User: What is the target?

Reply: An archaeal protein of the ribosomal L7Ae/L30e/S12e/Gadd45 family. The site spans a helix, neighbouring strands and the loop after the helix.

User: The target sequence is MAKAQDKTVKDIKALLEKKKILIGTKTTLKALRAGKLAKAFLAINCSEATKEDLRHYTTGSSVEVVQTHLNSEELGVVCKKSFTVSLLGVLK
The starting nanobody, numbered sequentially, is QVQLVESGGGLVQSGDSLRLSCTASGRISSFDTLGWYRQAPGKRRELVADISSGGSTNYADSVKGRFTISRDNTKDTVYLQMNSLKPEDTAVYYCNANRKEPFSFYWGKGTQVTVSS
Where do they meet?

Reply: The binder's CDR3 lies against target Leu42, Lys51, Leu54, Arg55, Val65 and Gln67, while framework Arg45, Tyr94 and Trp107 cover the helix's end. Every structure and binding outcome here is computed, not measured.

User: The first round is N98Y+S104L. Binder Asn98 hydrogen-bonds to target Arg55, and Ser104 has no steady contact. Should I worry about binding?

Reply: No, it is predicted to improve, making this the incumbent, our best design so far. Tyr98 rests against Arg55 without the hydrogen bond, and Leu104 finds no lasting partner. An aromatic ring may suit arginine's flat end, but either mutation could be responsible.

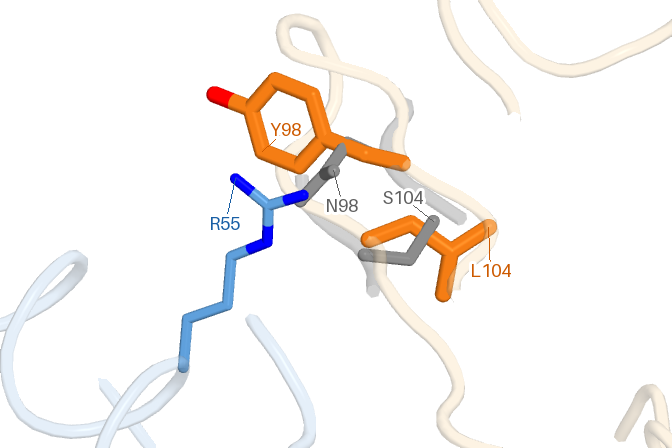
N98Y+S104L near target Arg55, with old side chains gray, new ones orange and target residues blue. Dashes in these pictures mark polar contacts in a single prediction; only those that persist from model to model count as bonds in the text.

User: Binder Tyr98 now meets target Arg55, and Pro102 grazes target Gln67. Following Y98R+P102R, how does binding compare with the incumbent's?

Reply: It is predicted to be far worse, with no reliable pose. Added positive charge near target Arg55 and Lys51 may be repelled, and losing proline may loosen the loop.

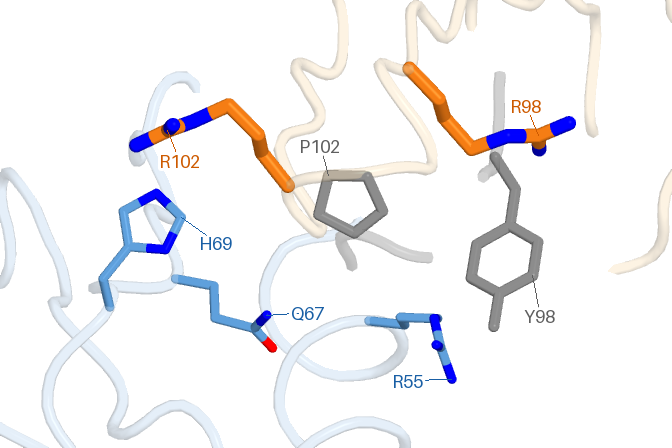
Y98R+P102R with target Arg55, Gln67 and His69.

User: Would N96L+P102E make binding worse or better? Binder Asn96 hydrogen-bonds to target Arg55, and Pro102 brushes target Gln67.

Reply: Much worse, in the prediction, and no convincing complex forms. Leucine cannot make that hydrogen bond, though replacing the proline could matter as much.

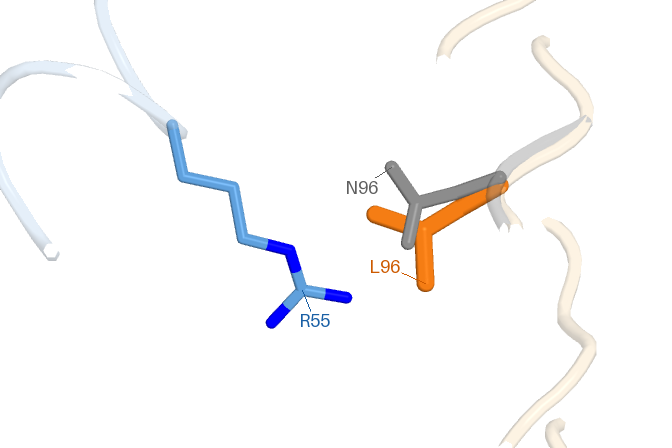
N96L laid onto the earlier pose, beside target Arg55.

User: Binder Phe103 touches target Leu42 and Lys51, and its backbone bonds to target Gln67. Could F103M hurt?

Reply: Yes, predicted binding falls sharply, and the binder has no dependable placement. In this design's pose, the rigid ring may provide an anchor that flexible methionine cannot.

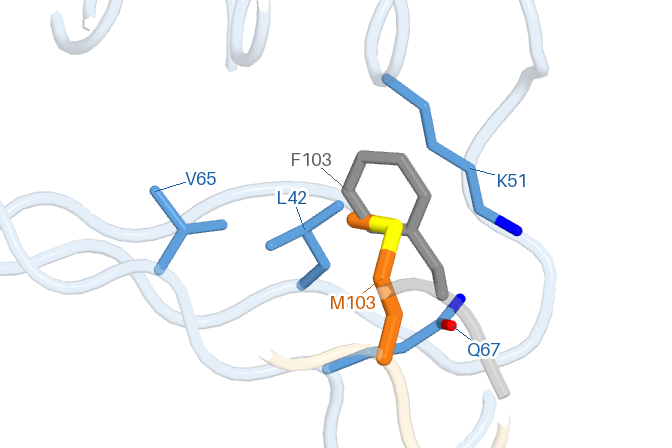
F103M with target Leu42, Lys51, Val65 and Gln67.

User: Besides Phe103's contacts, binder Phe105 lies against target Leu54, Arg55 and Val65. How does F103S+F105K compare?

Reply: It is expected to bind far worse, with no trustworthy pose. Swapping both rings for a small polar group and a positive charge probably leaves that largely hydrophobic patch poorly covered.

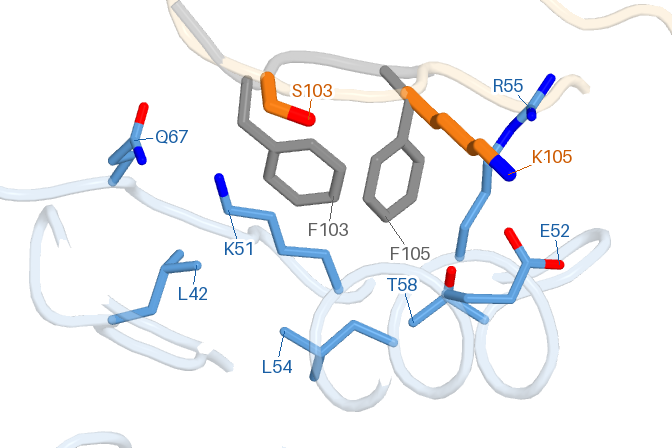
F103S+F105K laid onto the earlier pose, with target Leu42, Lys51, Leu54 and Arg55.

User: Would T33V+F105I be worse or better? Binder Thr33, in CDR1, has no steady contact, and Phe105 covers target Leu54, Arg55 and Val65.

Reply: Far better, by prediction, so it becomes the incumbent. The pose shifts. Ile105 contacts target Arg55 and Val65 and forms a backbone-to-backbone hydrogen bond with Val65, while Val33 just grazes Arg55. Binder Arg45 moves from target His56 and Thr59 toward Gly60 and Ser61. Isoleucine favors strand geometry and may help CDR3 pair with the target's strand, though its effect isn't separated from Val33's.

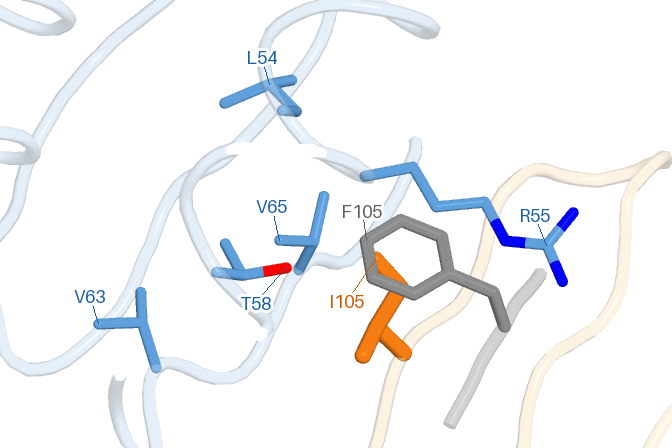
F105I with target Leu54, Arg55, Thr58, Val63 and Val65.

User: Binder Tyr98 still leans on target Arg55. Should Y98Q worry me?

Reply: Yes, binding is predicted to worsen. Gln98 hydrogen-bonds to Arg55, but binder Ile105 loses touch with that arginine, and binder Glu101 nears the like-charged target Glu48. Tyrosine's broad face seems worth more here than a hydrogen bond.

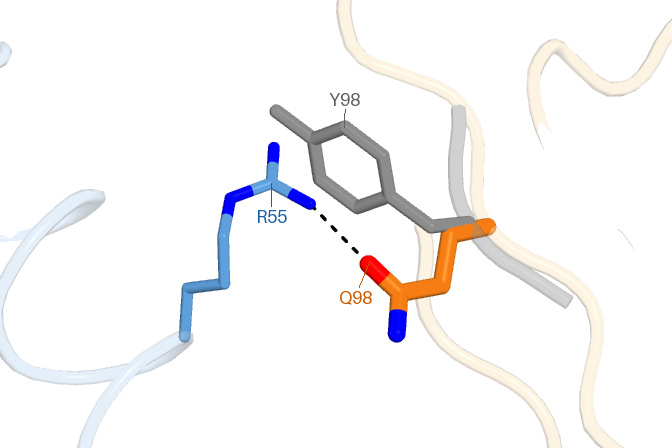
Y98Q beside target Arg55.

User: Binder Phe103 now touches target Leu42, Lys51, Leu54, Val65 and Gln67, and Tyr98 meets target Arg55. How does Y98E+F103Y compare?

Reply: Its predicted binding is far worse, and no pose is credible. Glutamate could in principle pair with Arg55, but it sacrifices the ring, and the new hydroxyl at 103 may fit badly among hydrophobic neighbours. Either could be the cause.

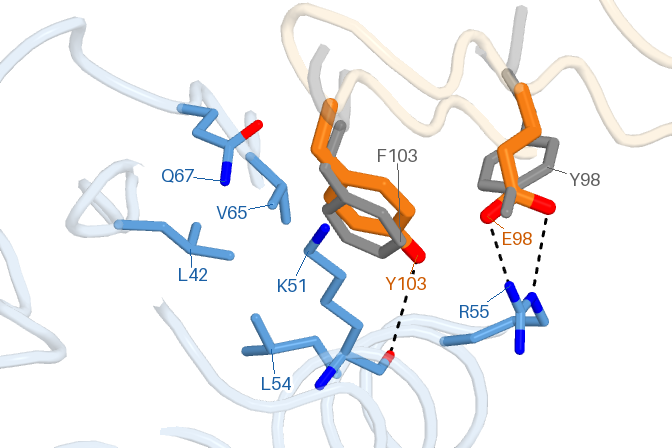
Y98E+F103Y with target Leu42, Lys51, Leu54, Arg55, Val65 and Gln67.

User: With binder Phe103 in that same patch, backbone-bonded to target Gln67, would F103M on the current incumbent be worse or better?

Reply: Better, in the model, and it is carried forward. Met103 keeps the backbone bonds and nestles among target Lys51, Leu54, Arg55 and Val65, giving up Leu42. Binder Pro102 settles against Gln67. This same mutation lost heavily before T33V+F105I, so perhaps the shifted pose now holds the backbone in place and rewards a flexible side chain.

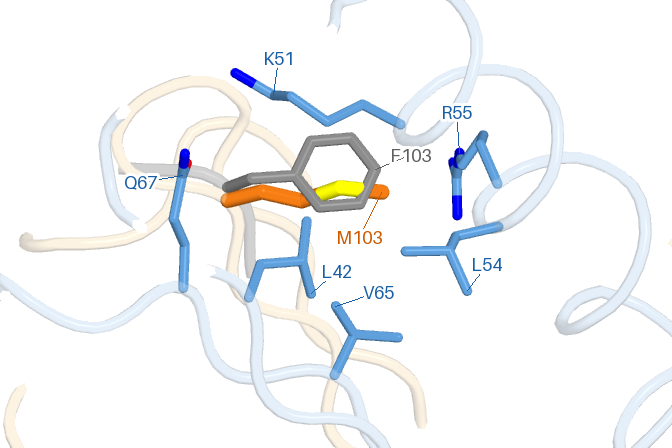
F103M with target Leu42, Lys51, Leu54, Arg55, Val65 and Gln67.

User: Binder Asn96 no longer has a steady contact, while Ile105 touches and backbone-bonds to target Val65. Is N96D+I105E a risk?

Reply: Yes, modelled binding is much poorer, without a reliable pose. A charge against hydrophobic Val65 is a likely cost, although Asp96 may contribute.

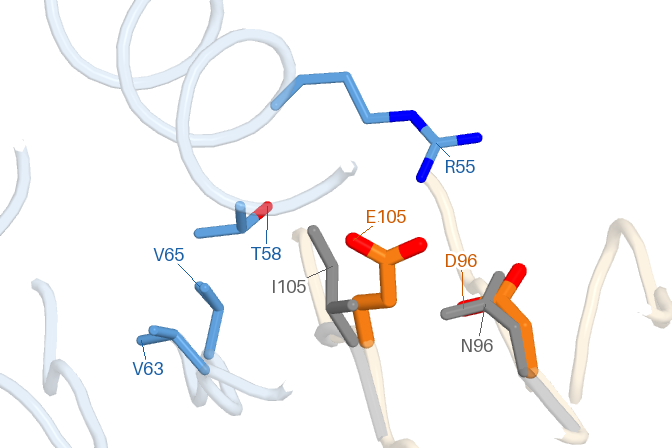
N96D+I105E laid onto the earlier pose, with target Arg55, Thr58, Val63 and Val65.

User: Binder Met103 fills the space between target Lys51, Leu54, Arg55 and Val65. How does M103T compare?

Reply: It is predicted to bind far worse. Thr103 hydrogen-bonds to target Lys51 and Gln67 and keeps the backbone pairing, but loses Leu54, Arg55 and Val65. Polar bonds apparently cannot replace the reach of a long hydrophobic side chain.

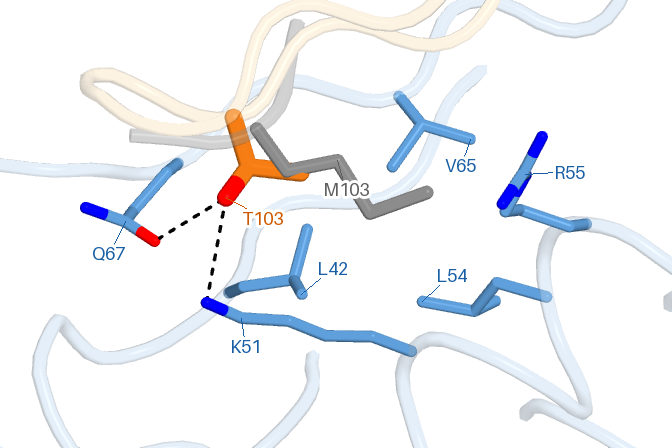
M103T with target Lys51, Leu54, Arg55, Val65 and Gln67.

User: Would P102L+Y106S be worse or better? Binder Pro102 rests on target Gln67, and Tyr106 on target Glu64 and Val66.

Reply: Far worse, the prediction says, with no settled pose. Serine is probably too small to cover that side of the strand, and losing proline may also unsettle the loop.

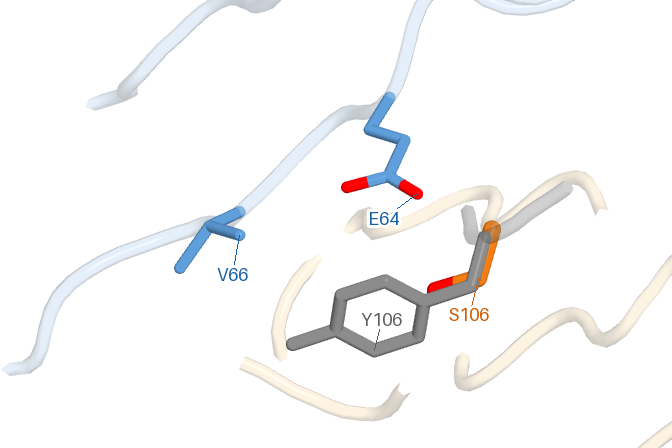
Y106S laid onto the earlier pose, with target Glu64 and Val66.

User: Binder Tyr98 contacts target Arg55, and Ile105 contacts target Val65. Should I be concerned about Y98Q+I105F?

Reply: Yes, a large drop is predicted. Gln98 has no steady contact. Phe105 keeps both the packing and the backbone bond with Val65, but binder Arg45 loses target Gly60, Ser61 and its hydrogen bond to Ser62. Y98Q alone cost less in an earlier incumbent, hinting that the bulkier ring at 105 adds a penalty.

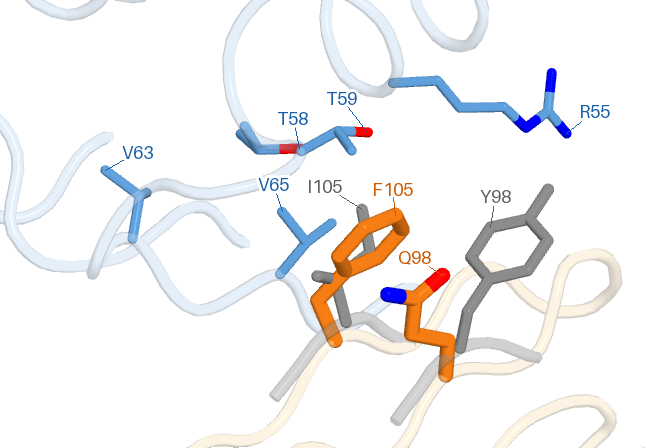
Y98Q+I105F with target Arg55, Thr58, Thr59, Val63 and Val65.

User: Binder Leu104 now lies against target Val66, with Tyr98 on target Arg55. How does Y98W+L104T compare?

Reply: Computed binding is far worse. Trp98 still meets Arg55, while Thr104 leaves Val66 and only skims target Val65. The lost hydrophobic contact is a plausible cause, but tryptophan's bulk isn't ruled out.

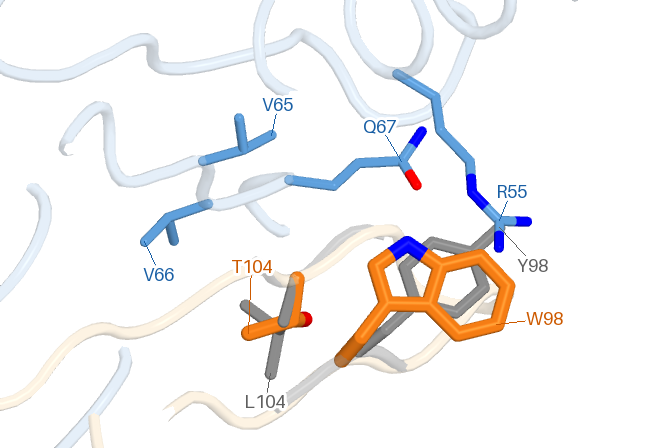
Y98W+L104T with target Arg55, Val65, Val66 and Gln67.

User: Binder Tyr106 covers target Glu64 and Val66. Would Y106F be worse or better?

Reply: Neither: predicted binding is about the same, and the incumbent stays. Phe106 keeps both contacts, though binder Trp107 loses its hydrogen bond to target Ser61's backbone. The hydroxyl appears dispensable.

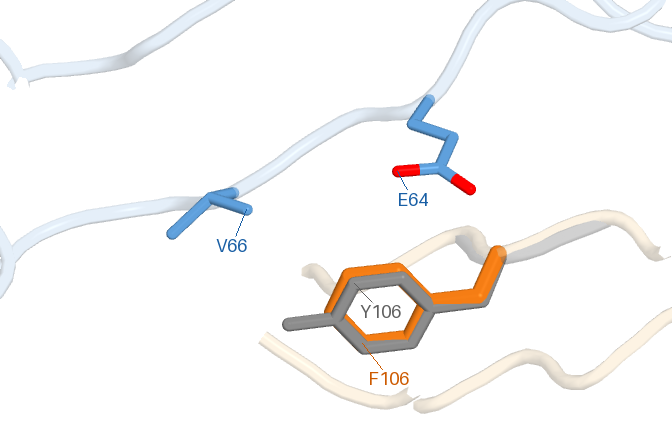
Y106F with target Glu64 and Val66.

User: Binder Met103 touches target Lys51, Leu54, Arg55 and Val65, and Ile105 also meets Val65. Might M103I+I105K damage binding?

Reply: Yes, it is predicted to be much weaker. Both keep their backbone bonds, and Lys105 adds hydrogen bonding to target Thr58. However, Ile103 misses Leu54, and binder Arg45 loses its hold on target Gly60 and Ser61. Poorer filling at 103 or charge at 105 could outweigh the new bonds.

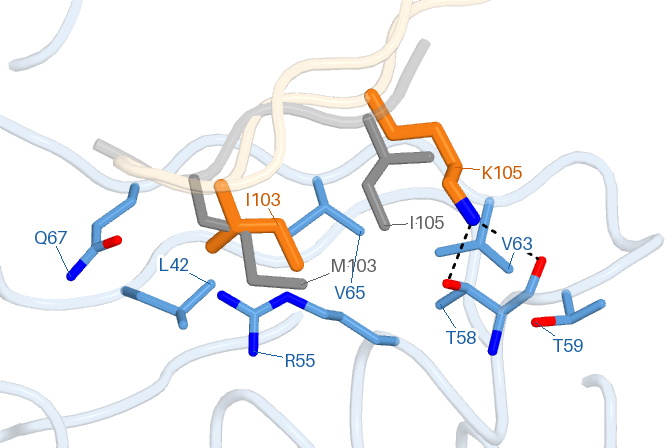
M103I+I105K with target Leu42, Arg55, Thr58, Val65 and Gln67.

User: Binder Asn96 has no steady contact, and Glu101 forms a salt bridge with target Lys51 while sitting near target Glu48. How does N96S+E101D compare?

Reply: It is predicted to bind comparably, so the incumbent stays. Ser96 also lacks a steady contact. The shorter Asp101 keeps the salt bridge without crowding Glu48, which suggests that this repulsion costs little.

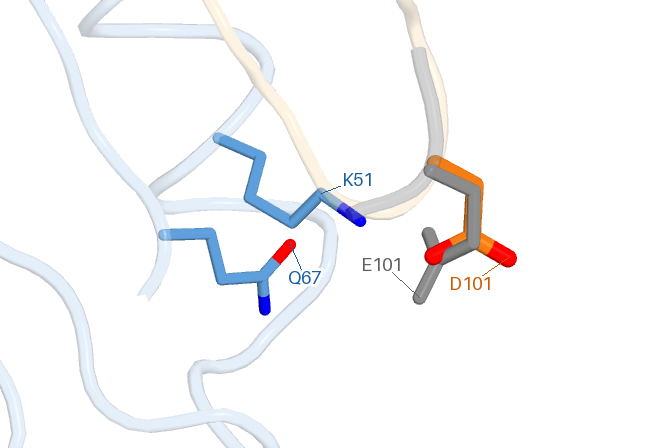
E101D with target Lys51 and Gln67.

User: Which design is best overall?

Reply: The one from round nine, carrying T33V+N98Y+F103M+S104L+F105I. It is predicted to bind far better than the starting nanobody, with a confidently modelled interface.

Its sequence is QVQLVESGGGLVQSGDSLRLSCTASGRISSFDVLGWYRQAPGKRRELVADISSGGSTNYADSVKGRFTISRDNTKDTVYLQMNSLKPEDTAVYYCNAYRKEPMLIYWGKGTQVTVSS

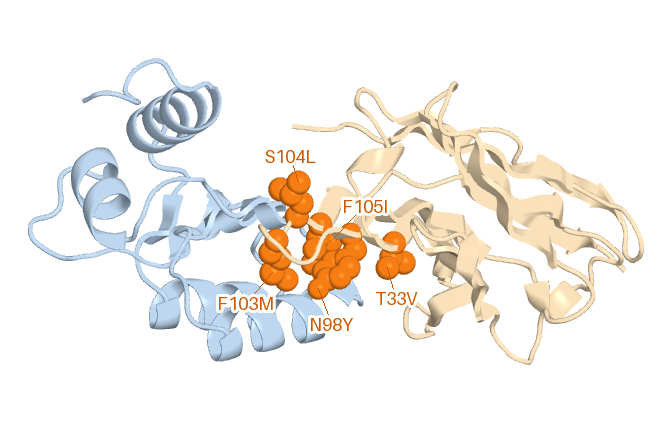
The final complex, with the target pale blue, the binder pale orange and the side chains that differ from the start as orange spheres.

User: So what does this target want from a binder?

Reply: The predictions favor a CDR3 that runs alongside the target's strand, with the backbones of binder positions 103 and 105 bonded to target Gln67 and Val65. In that pose, 103 does best with methionine, long and flexible enough to reach target Lys51, Leu54, Arg55 and Val65. Position 105 appears to suit isoleucine, and 98 favors tyrosine against target Arg55.

On the strand's other side, the favored designs put leucine at 104 against target Val66, and either aromatic ring, tyrosine or phenylalanine, at 106 over target Glu64 and Val66. Either acidic residue at 101 pairs with target Lys51. Framework Arg45 and Trp107 hold the target's loop around Ser61 and Ser62, and Gln1 bonds to target Lys39 and Glu64.

The predictions argue against short polar residues at 103 and against trading hydrophobic packing for hydrogen bonds. Charges at 98 or 105 and replacements for Pro102 also look risky, though these only appear in paired mutations. Preferences can depend on the pose, as F103M shows, so a mutation is best judged again once the pose shifts.